# Fitting a minibinder to an isochorismatase domain

A surface that mixes hydrocarbon with charge poses a double problem: a partner must shield the nonpolar side chains from water without stranding the polar ones. The site considered here is such a surface, on isochorismatase domain-containing protein 1 from Rhabditida. All structures and effects on binding described below come from computation, not experiment.

Target sequence: MAAARFLRLLPSDSALLVCDLQEKFRNHIQYFPQIVEVTRRLIEAAKLLDMKIIATEQNPKGLGHTVAELELQRHQIPVFTKTKFSMCARSFVKNLVMASNL

The starting minibinder, 75 residues long: SNPVVIIVNTFNPVDALELLLDAVEDEDLKEKLRKLYEEAEKTLTEEQRKTPEEWEEDGGRYIYANGVLMYRPLQ

Structure prediction before any mutation:
């Protein structure tokens, strides 16, 4: 429960960002199948709570798209493409937070 | 309370489910979330967790704990 001690959140005011869970990483990340399965359940939870869900993909031409198990298209989850892994991700998160006021 | 962005990447998202479970008061929704949490917990192990970190950037606070990266935009 460490995360809950640092934050109090309202799911209606919060968003879930599914970041770079892409096909090319499948065989290079320890526990990737398990991470994908739990993330799938987290997306289901966010849908139950009517939370905003947004996804990002790093260089999908080279790294593939978000793993099919997450069914981003079926869930109508918008996907944004990035070309840098690091600091651009932080700027992107800032822009995403500002858009959450829709 | 302030908006929170929960960021999931290649880390264990089990604690994100637990955070949502703790935040919900509606018992019907809570039971549905509990089932999702119980299945997720069976899937991942403690080794996937990392030491909590916290820092300020972009006008807000980033909090990383137990496989979950969160961002609170307004303090």
């Amino acid at each position: 429960m460490a995360a809950a001690r640092f934050l109090r959140l309202l799911p209606s005011d919060s968003a879930l960002l599914v970041c770079d869970l892409q096909e090319k990483f499948r065989n290079h990340i320890q526990y990737f199948p398990q991470i994908v399965e739990v993330t799938r359940r987290l997306i289901e939870a966010a849908k139950l709570l009517d939370m905003k869900i947004i996804a990002t993909e790093q260089n999908p031409k080279g790294l593939g798209h978000t793993v099919a198990e997450l069914e981003l298209q079926r869930h109508q989850i918008p996907v944004f493409t990035k070309t840098k892994f690091s600091m651009c991700a932080r700027s992107f998160v800032k822009n995403l937070v500002m858009a959450s006021n829709l | 309370s302030n908006p929170v962005v929960i960021i999931v990447n290649t880390f264990n998202p089990v604690d994100a489910l637990e955070l949502l479970l703790d935040a919900v008061e509606d018992e019907d929704l809570k039971e549905k979330l509990r089932k999702l949490y119980e299945e997720a917990e069976k899937t991942l192990t403690e080794e996937q967790r990392k030491t909590p970190e916290e820092w300020e950037e972009d006008g807000g606070r980033y909090i990383y704990a137990n496989g979950v990266l969160m961002y609170r935009p307004l303090q």

This design has no reliably modelled placement on the target. Each mutant is made from, and compared with, the best design so far, called the parent sequence. Changes always refer to the binder.

## The N-terminal loop and the helices

The first mutant combines I7→M in the N-terminal loop with K32→W in helix 2, and is predicted to bind worse. It gains a flexible nonpolar chain and a large aromatic ring, but finds no definite position on the target. The parent sequence stays.

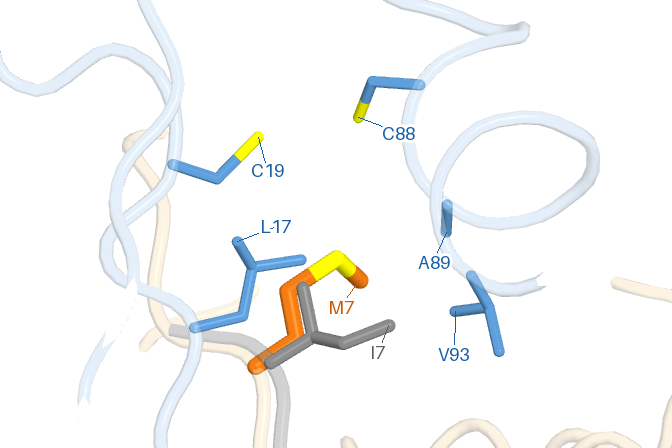
I7→M near target L17, C19 and C88, with the old side chain gray, the new one orange and target residues blue. These views use one predicted model apiece and draw its polar contacts as dashes; the text goes by what most predictions agree on, which may be fewer bonds.

L20→V and D22→M in helix 1, with E57→V in helix 3, give a predicted loss. Two acids disappear and a leucine is shortened. Valine suits helices poorly, which may contribute, but there are no dependable contacts to consult.

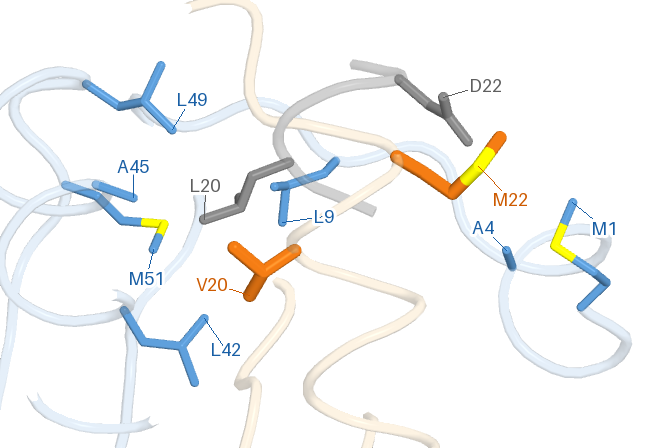
L20→V and D22→M with target L9, L42, A45 and L49.

Pairing A16→R with E18→D is predicted to weaken binding. Helix 1 acquires a long cation in place of a methyl group, and one of its acids becomes shorter. The binder's placement remains uncertain.

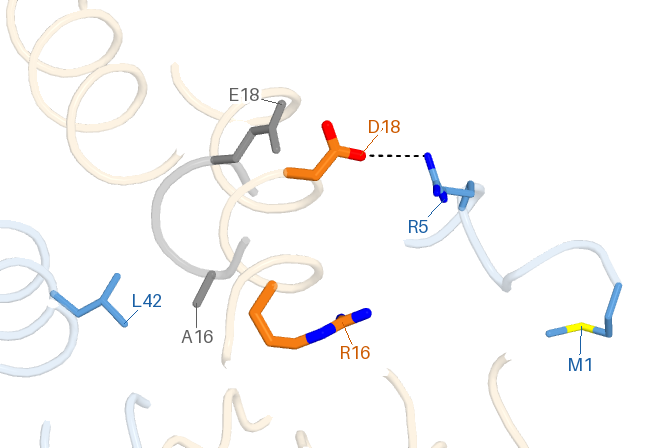
A16→R and E18→D with target M1, R5 and L42.

The mutant carrying A16→K, E18→P and K32→R is expected to be a weaker binder. Proline cannot donate a backbone hydrogen bond and could distort helix 1, though its effect cannot be separated from those of the two basic side chains.

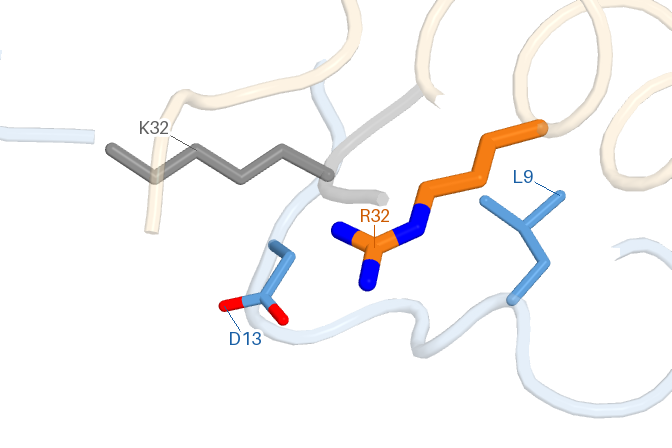
K32→R with target L9 and D13, the old binder superimposed on the new pose.

With L20→M in helix 1 and E39→N in helix 2, predicted binding is essentially unchanged. Methionine preserves leucine's nonpolar character and asparagine removes a charge. A tie between two poorly placed designs says little about tolerance, and the parent sequence is retained.

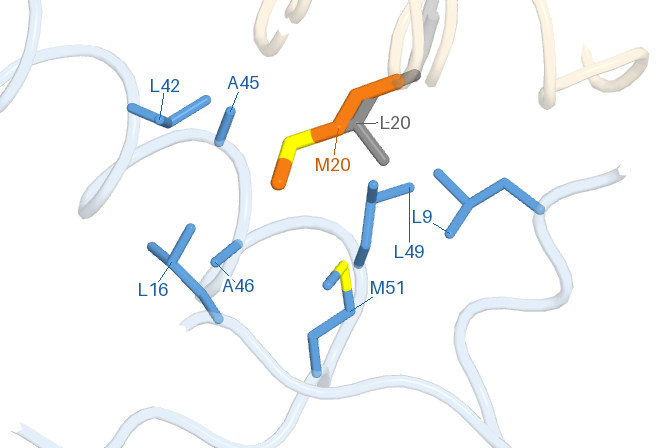
L20→M among target L42, A45, A46, L49 and M51.

## Helix 1 and the neighbouring segments

P13→V in helix 1, together with Q48→L and E57→A in helix 3, is predicted to impair binding. Helix 3 becomes less polar, yet no defined interface forms.

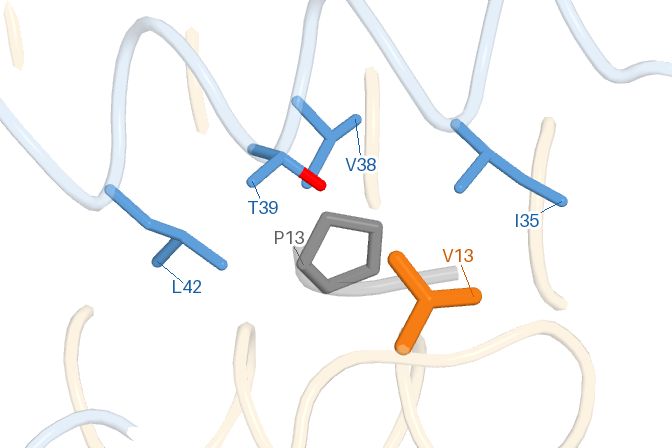
P13→V with target I35, V38, T39 and L42.

P13→A, L17→I and Q48→A bring a predicted loss. Helix 1 gives up its proline and has a leucine reshaped, while helix 3 loses an amide. Without a trustworthy complex, no single change can be blamed.

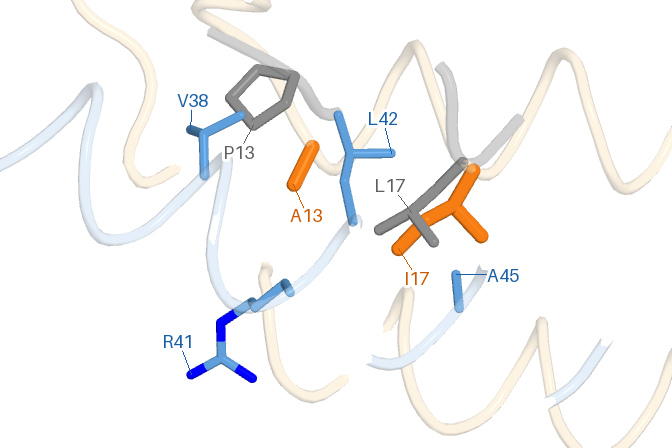
P13→A and L17→I with target V38, R41, L42 and A45, the old binder overlaid on the new pose.

Combining L17→V and A23→I in helix 1 with A40→G in helix 2 is predicted to weaken binding. All three replacements have a lower helix propensity than the originals, a possible cause that the unresolved interface cannot confirm.

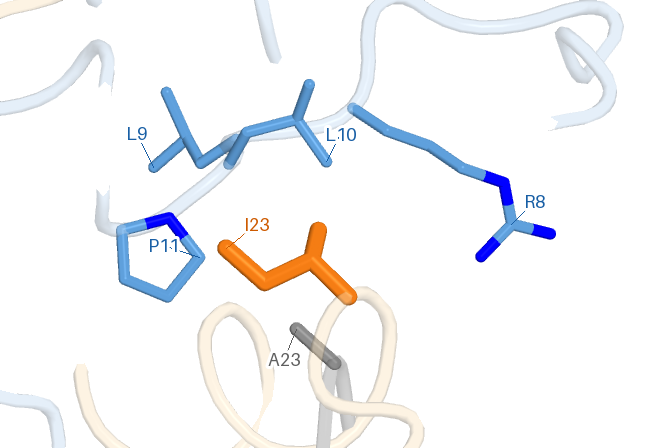
A23→I with target R8, L9, L10 and P11.

T10→S, L36→F and L44→E yield a mutant predicted to bind worse. Helix 2 gains an aromatic ring, and the loop after it trades hydrocarbon for charge. Again the binder has no settled location.

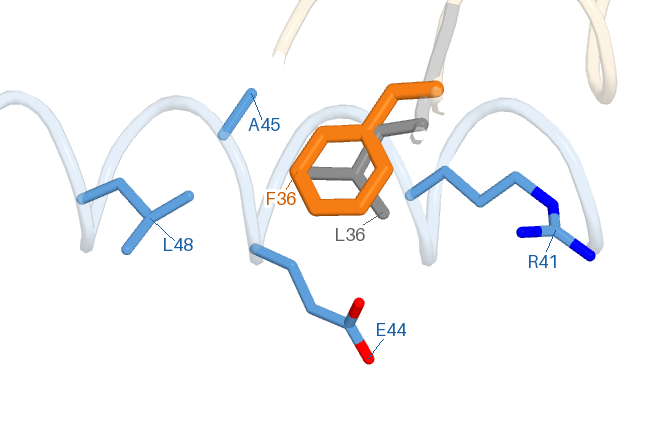
L36→F with target R41, E44, A45 and L48.

A weaker binder is expected from P13→S and E18→T in helix 1 plus L33→F in helix 2. Two small hydroxyl side chains and a bulky ring leave the docking undefined. The starting design remains the parent sequence.

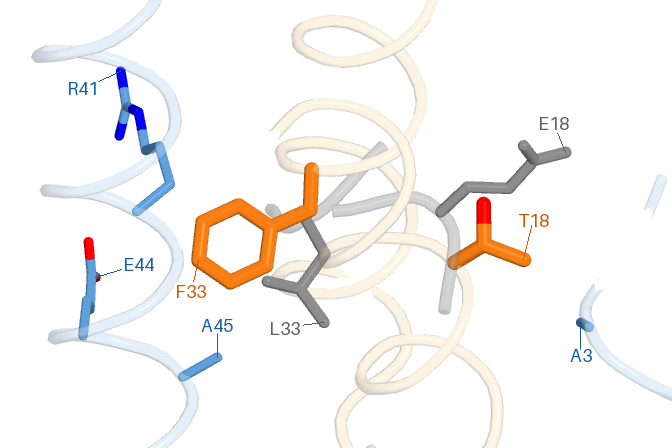
L33→F and E18→T with target A3, R41, E44 and A45, the old binder superimposed on the new pose.

## Helix 3 and the loops

I6→D and N9→L in the N-terminal loop, with P52→M in helix 3, produce a large predicted gain. A defined complex now appears, in which M52 lies against target Y31 and I35. Methionine's pliable chain suits such aromatic and branched neighbours, and removing proline may also help the helix. D6 and L9 make no lasting contact with the target, but could act through the binder's conformation, so the credit is shared. This mutant becomes the parent sequence.

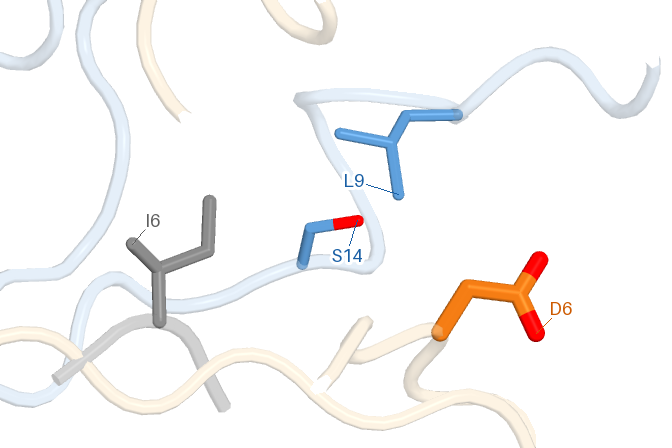
I6→D with target L9 and S14, the old binder overlaid on the new pose.

A23→D in helix 1, with the loop changes Y62→F and Y64→H, is predicted to bind far worse. A23 nestles against target L9 and P11, whereas D23 forms a salt bridge with target R8. Binder Y62 rests on target F85 and Y64 grazes target I29, and neither replacement keeps its contact.

The binder moves, so that its V24 leaves target L49, its L19 and L29 reach target L9 and L48, and its E39 pairs with target R41. Exposed ion pairs may be poor compensation for lost nonpolar contact. The changes are discarded.

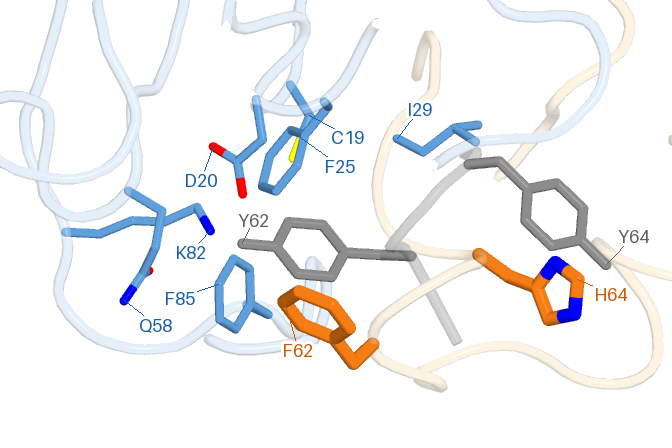
Y64→H and Y62→F with target F25, I29, K82 and F85.

The adjacent loop changes T10→P and F11→G are predicted to improve binding. Neither position touches the target consistently, before or after. The binder does shift, however, bringing its V5 against target V97. Rigid proline followed by flexible glycine can favor a turn, so an altered backbone path is a plausible explanation. Both changes are carried forward.

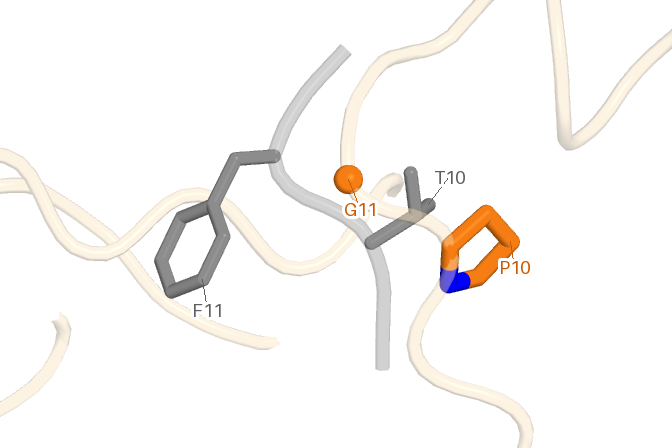
F11→G and T10→P, with no target residue near enough to be drawn.

## Helices 1 and 2 against the target's helical face

L33→Q and L36→F in helix 2, with V68→A in the C-terminal loop, cause a large predicted loss. In the parent sequence, L33 covers target A45, L48 and L49, L36 lies along target R41, E44 and A45, and V68 brushes target L17 and C19. The mutant loses its defined placement altogether. Glutamine puts an amide against a nonpolar patch, phenylalanine may crowd the helices, and alanine shortens the loop's reach. Any of these could contribute, and none is kept.

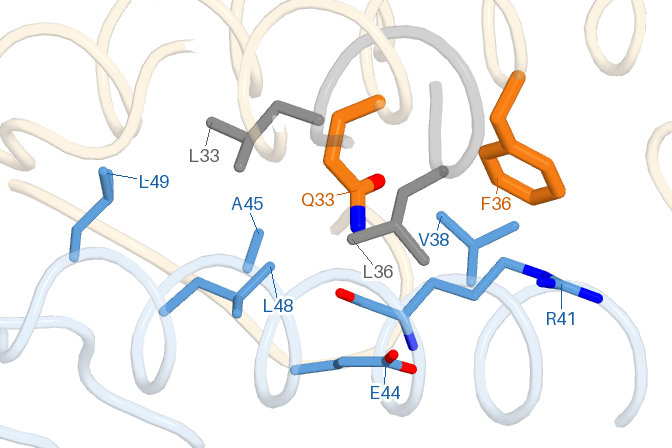
L36→F and L33→Q with target R41, E44, A45, L48 and L49, the mutant overlaid on the earlier design's pose.

With D15→K and L17→I in helix 1 and L33→I in helix 2, the design is expected to be a stronger binder. Binder I17 keeps leucine's contact with target L42 and adds target R41, while I33 retains target A45 and L49 but releases L48. Position 15 reverses its charge without engaging the target.

Elsewhere, binder L20 gains target A46 and binder L44 gains target V38, while P13 parts from target I35 and M52 from target Y31. The isoleucines may reseat the helices while keeping the interface nonpolar. L17→I also appeared earlier in a mutant predicted to bind worse, so it is no guarantee of improvement. All three changes enter the parent sequence.

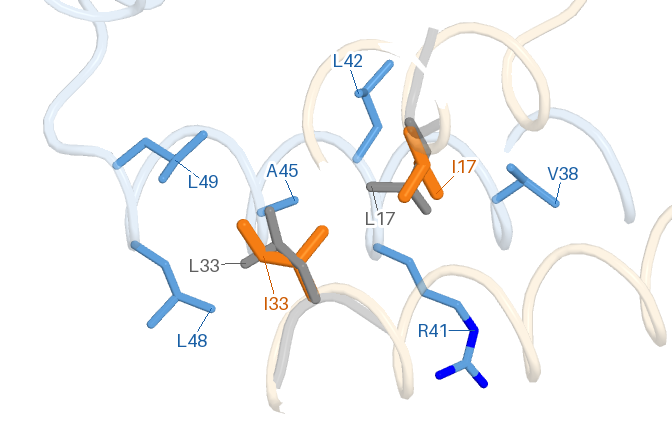
L33→I and L17→I with target R41, L42, A45, L48 and L49.

## The rim of the interface

T43→I in helix 2 and the loop change G60→R are predicted to impair binding. I43 keeps threonine's contacts with target Q34, E37 and V38 and adds R41. R60 donates a hydrogen bond to the backbone of target L102, where glycine had no regular partner.

As the binder moves, its D22 gains a backbone hydrogen bond with target R8, its W55 reaches target R90, and its E39 exchanges packing against target R41 for a salt bridge. Binder L44 and T51 lose target Q34 and Y31, respectively. Those losses may outweigh the new polar links, and the parent sequence stands.

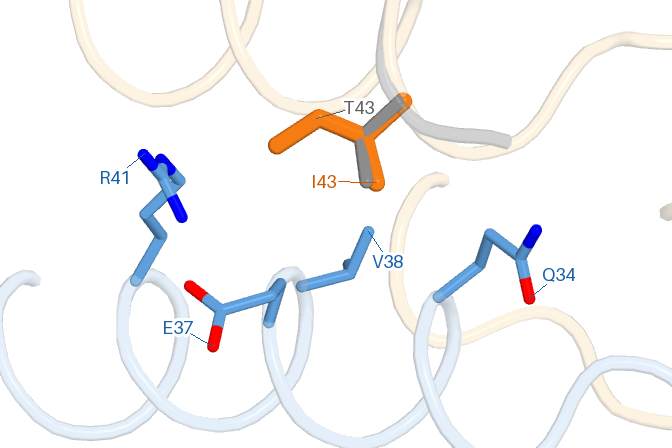
T43→I with target Q34, E37, V38 and R41.

M70→I and Y71→E, both in the C-terminal loop, are predicted to weaken binding greatly. Position 70 has no persistent partner in either design. The ring of Y71 lies against target I29, a contact that glutamate does not maintain. The binder shifts, separating its L20 from target A46 and its M52 from target I35. Losing an aromatic anchor is a likely cause, although M70→I may contribute. Neither change is retained.

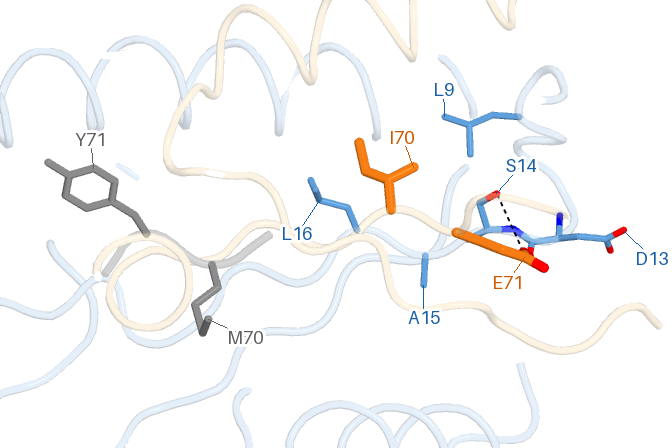
Y71→E and M70→I with target L9, D13, S14, A15 and L16, the old binder superimposed on the new pose.

V4→T in the N-terminal loop and L29→I in helix 2 leave predicted binding about the same. Position 4 makes no sustained contact, and either isomer at position 29 only skims target L48 and L49. Such peripheral positions seem to tolerate similarly sized replacements. The parent sequence stays.

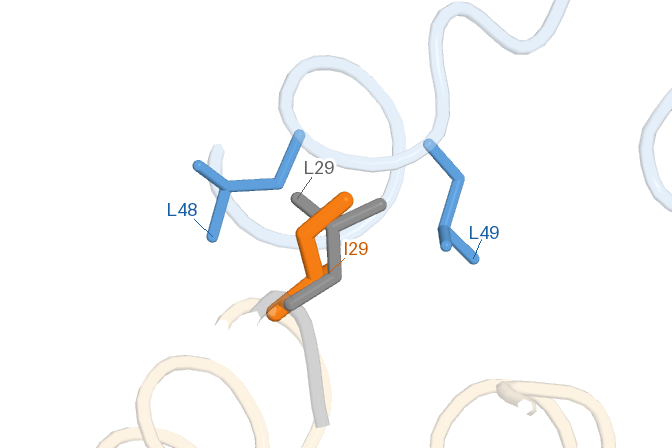
L29→I with target L48 and L49.

## The assembled interface

The best design carries I6→D, N9→L, T10→P, F11→G, D15→K, L17→I, L33→I and P52→M. It is predicted to bind far better than the starting design, with a confidently modelled interface.

Its sequence: SNPVVDIVLPGNPVKAIELLLDAVEDEDLKEKIRKLYEEAEKTLTEEQRKTMEEWEEDGGRYIYANGVLMYRPLQ

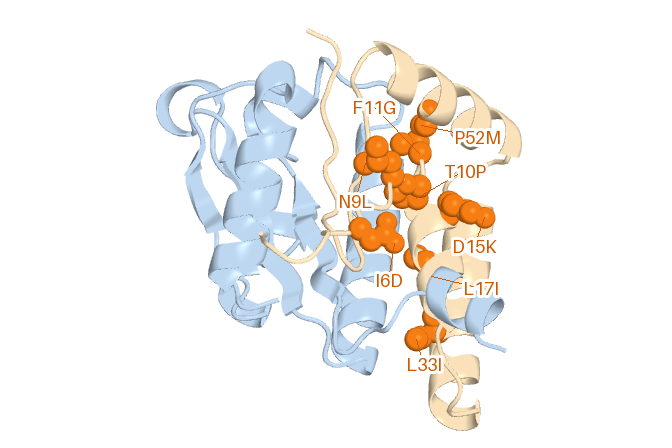
The whole final complex, with the target pale blue, the binder pale orange and side chains that differ from the start as orange spheres.

The predictions favor broad nonpolar coverage of the target's helical face. In the binder's helix 1, P13 and V14 meet target V38, A16 and I17 meet L42, L20 spans A45, A46, L49 and M51, and small A23 fits against L9 and P11. In helix 2, aliphatic I33 and L36 flank target A45, while T43 and the following L44 lie against Q34 and V38.

Larger or more flexible side chains serve the other end of the site. Binder M52 meets target I35, W55 covers I29, Q30, Y31 and I35, and Y71 rests on I29. Binder L69 adds a backbone hydrogen bond to the target's strand at L17.

Because the changes come in groups, the cautions are inferences. The predictions disfavor charged or polar replacements at binder positions 23, 33 and 71, an aromatic ring at 36, and trading established packing for salt bridges at the rim. They favor preserving the nonpolar contacts while refining side-chain shape and the loop that leads into helix 1.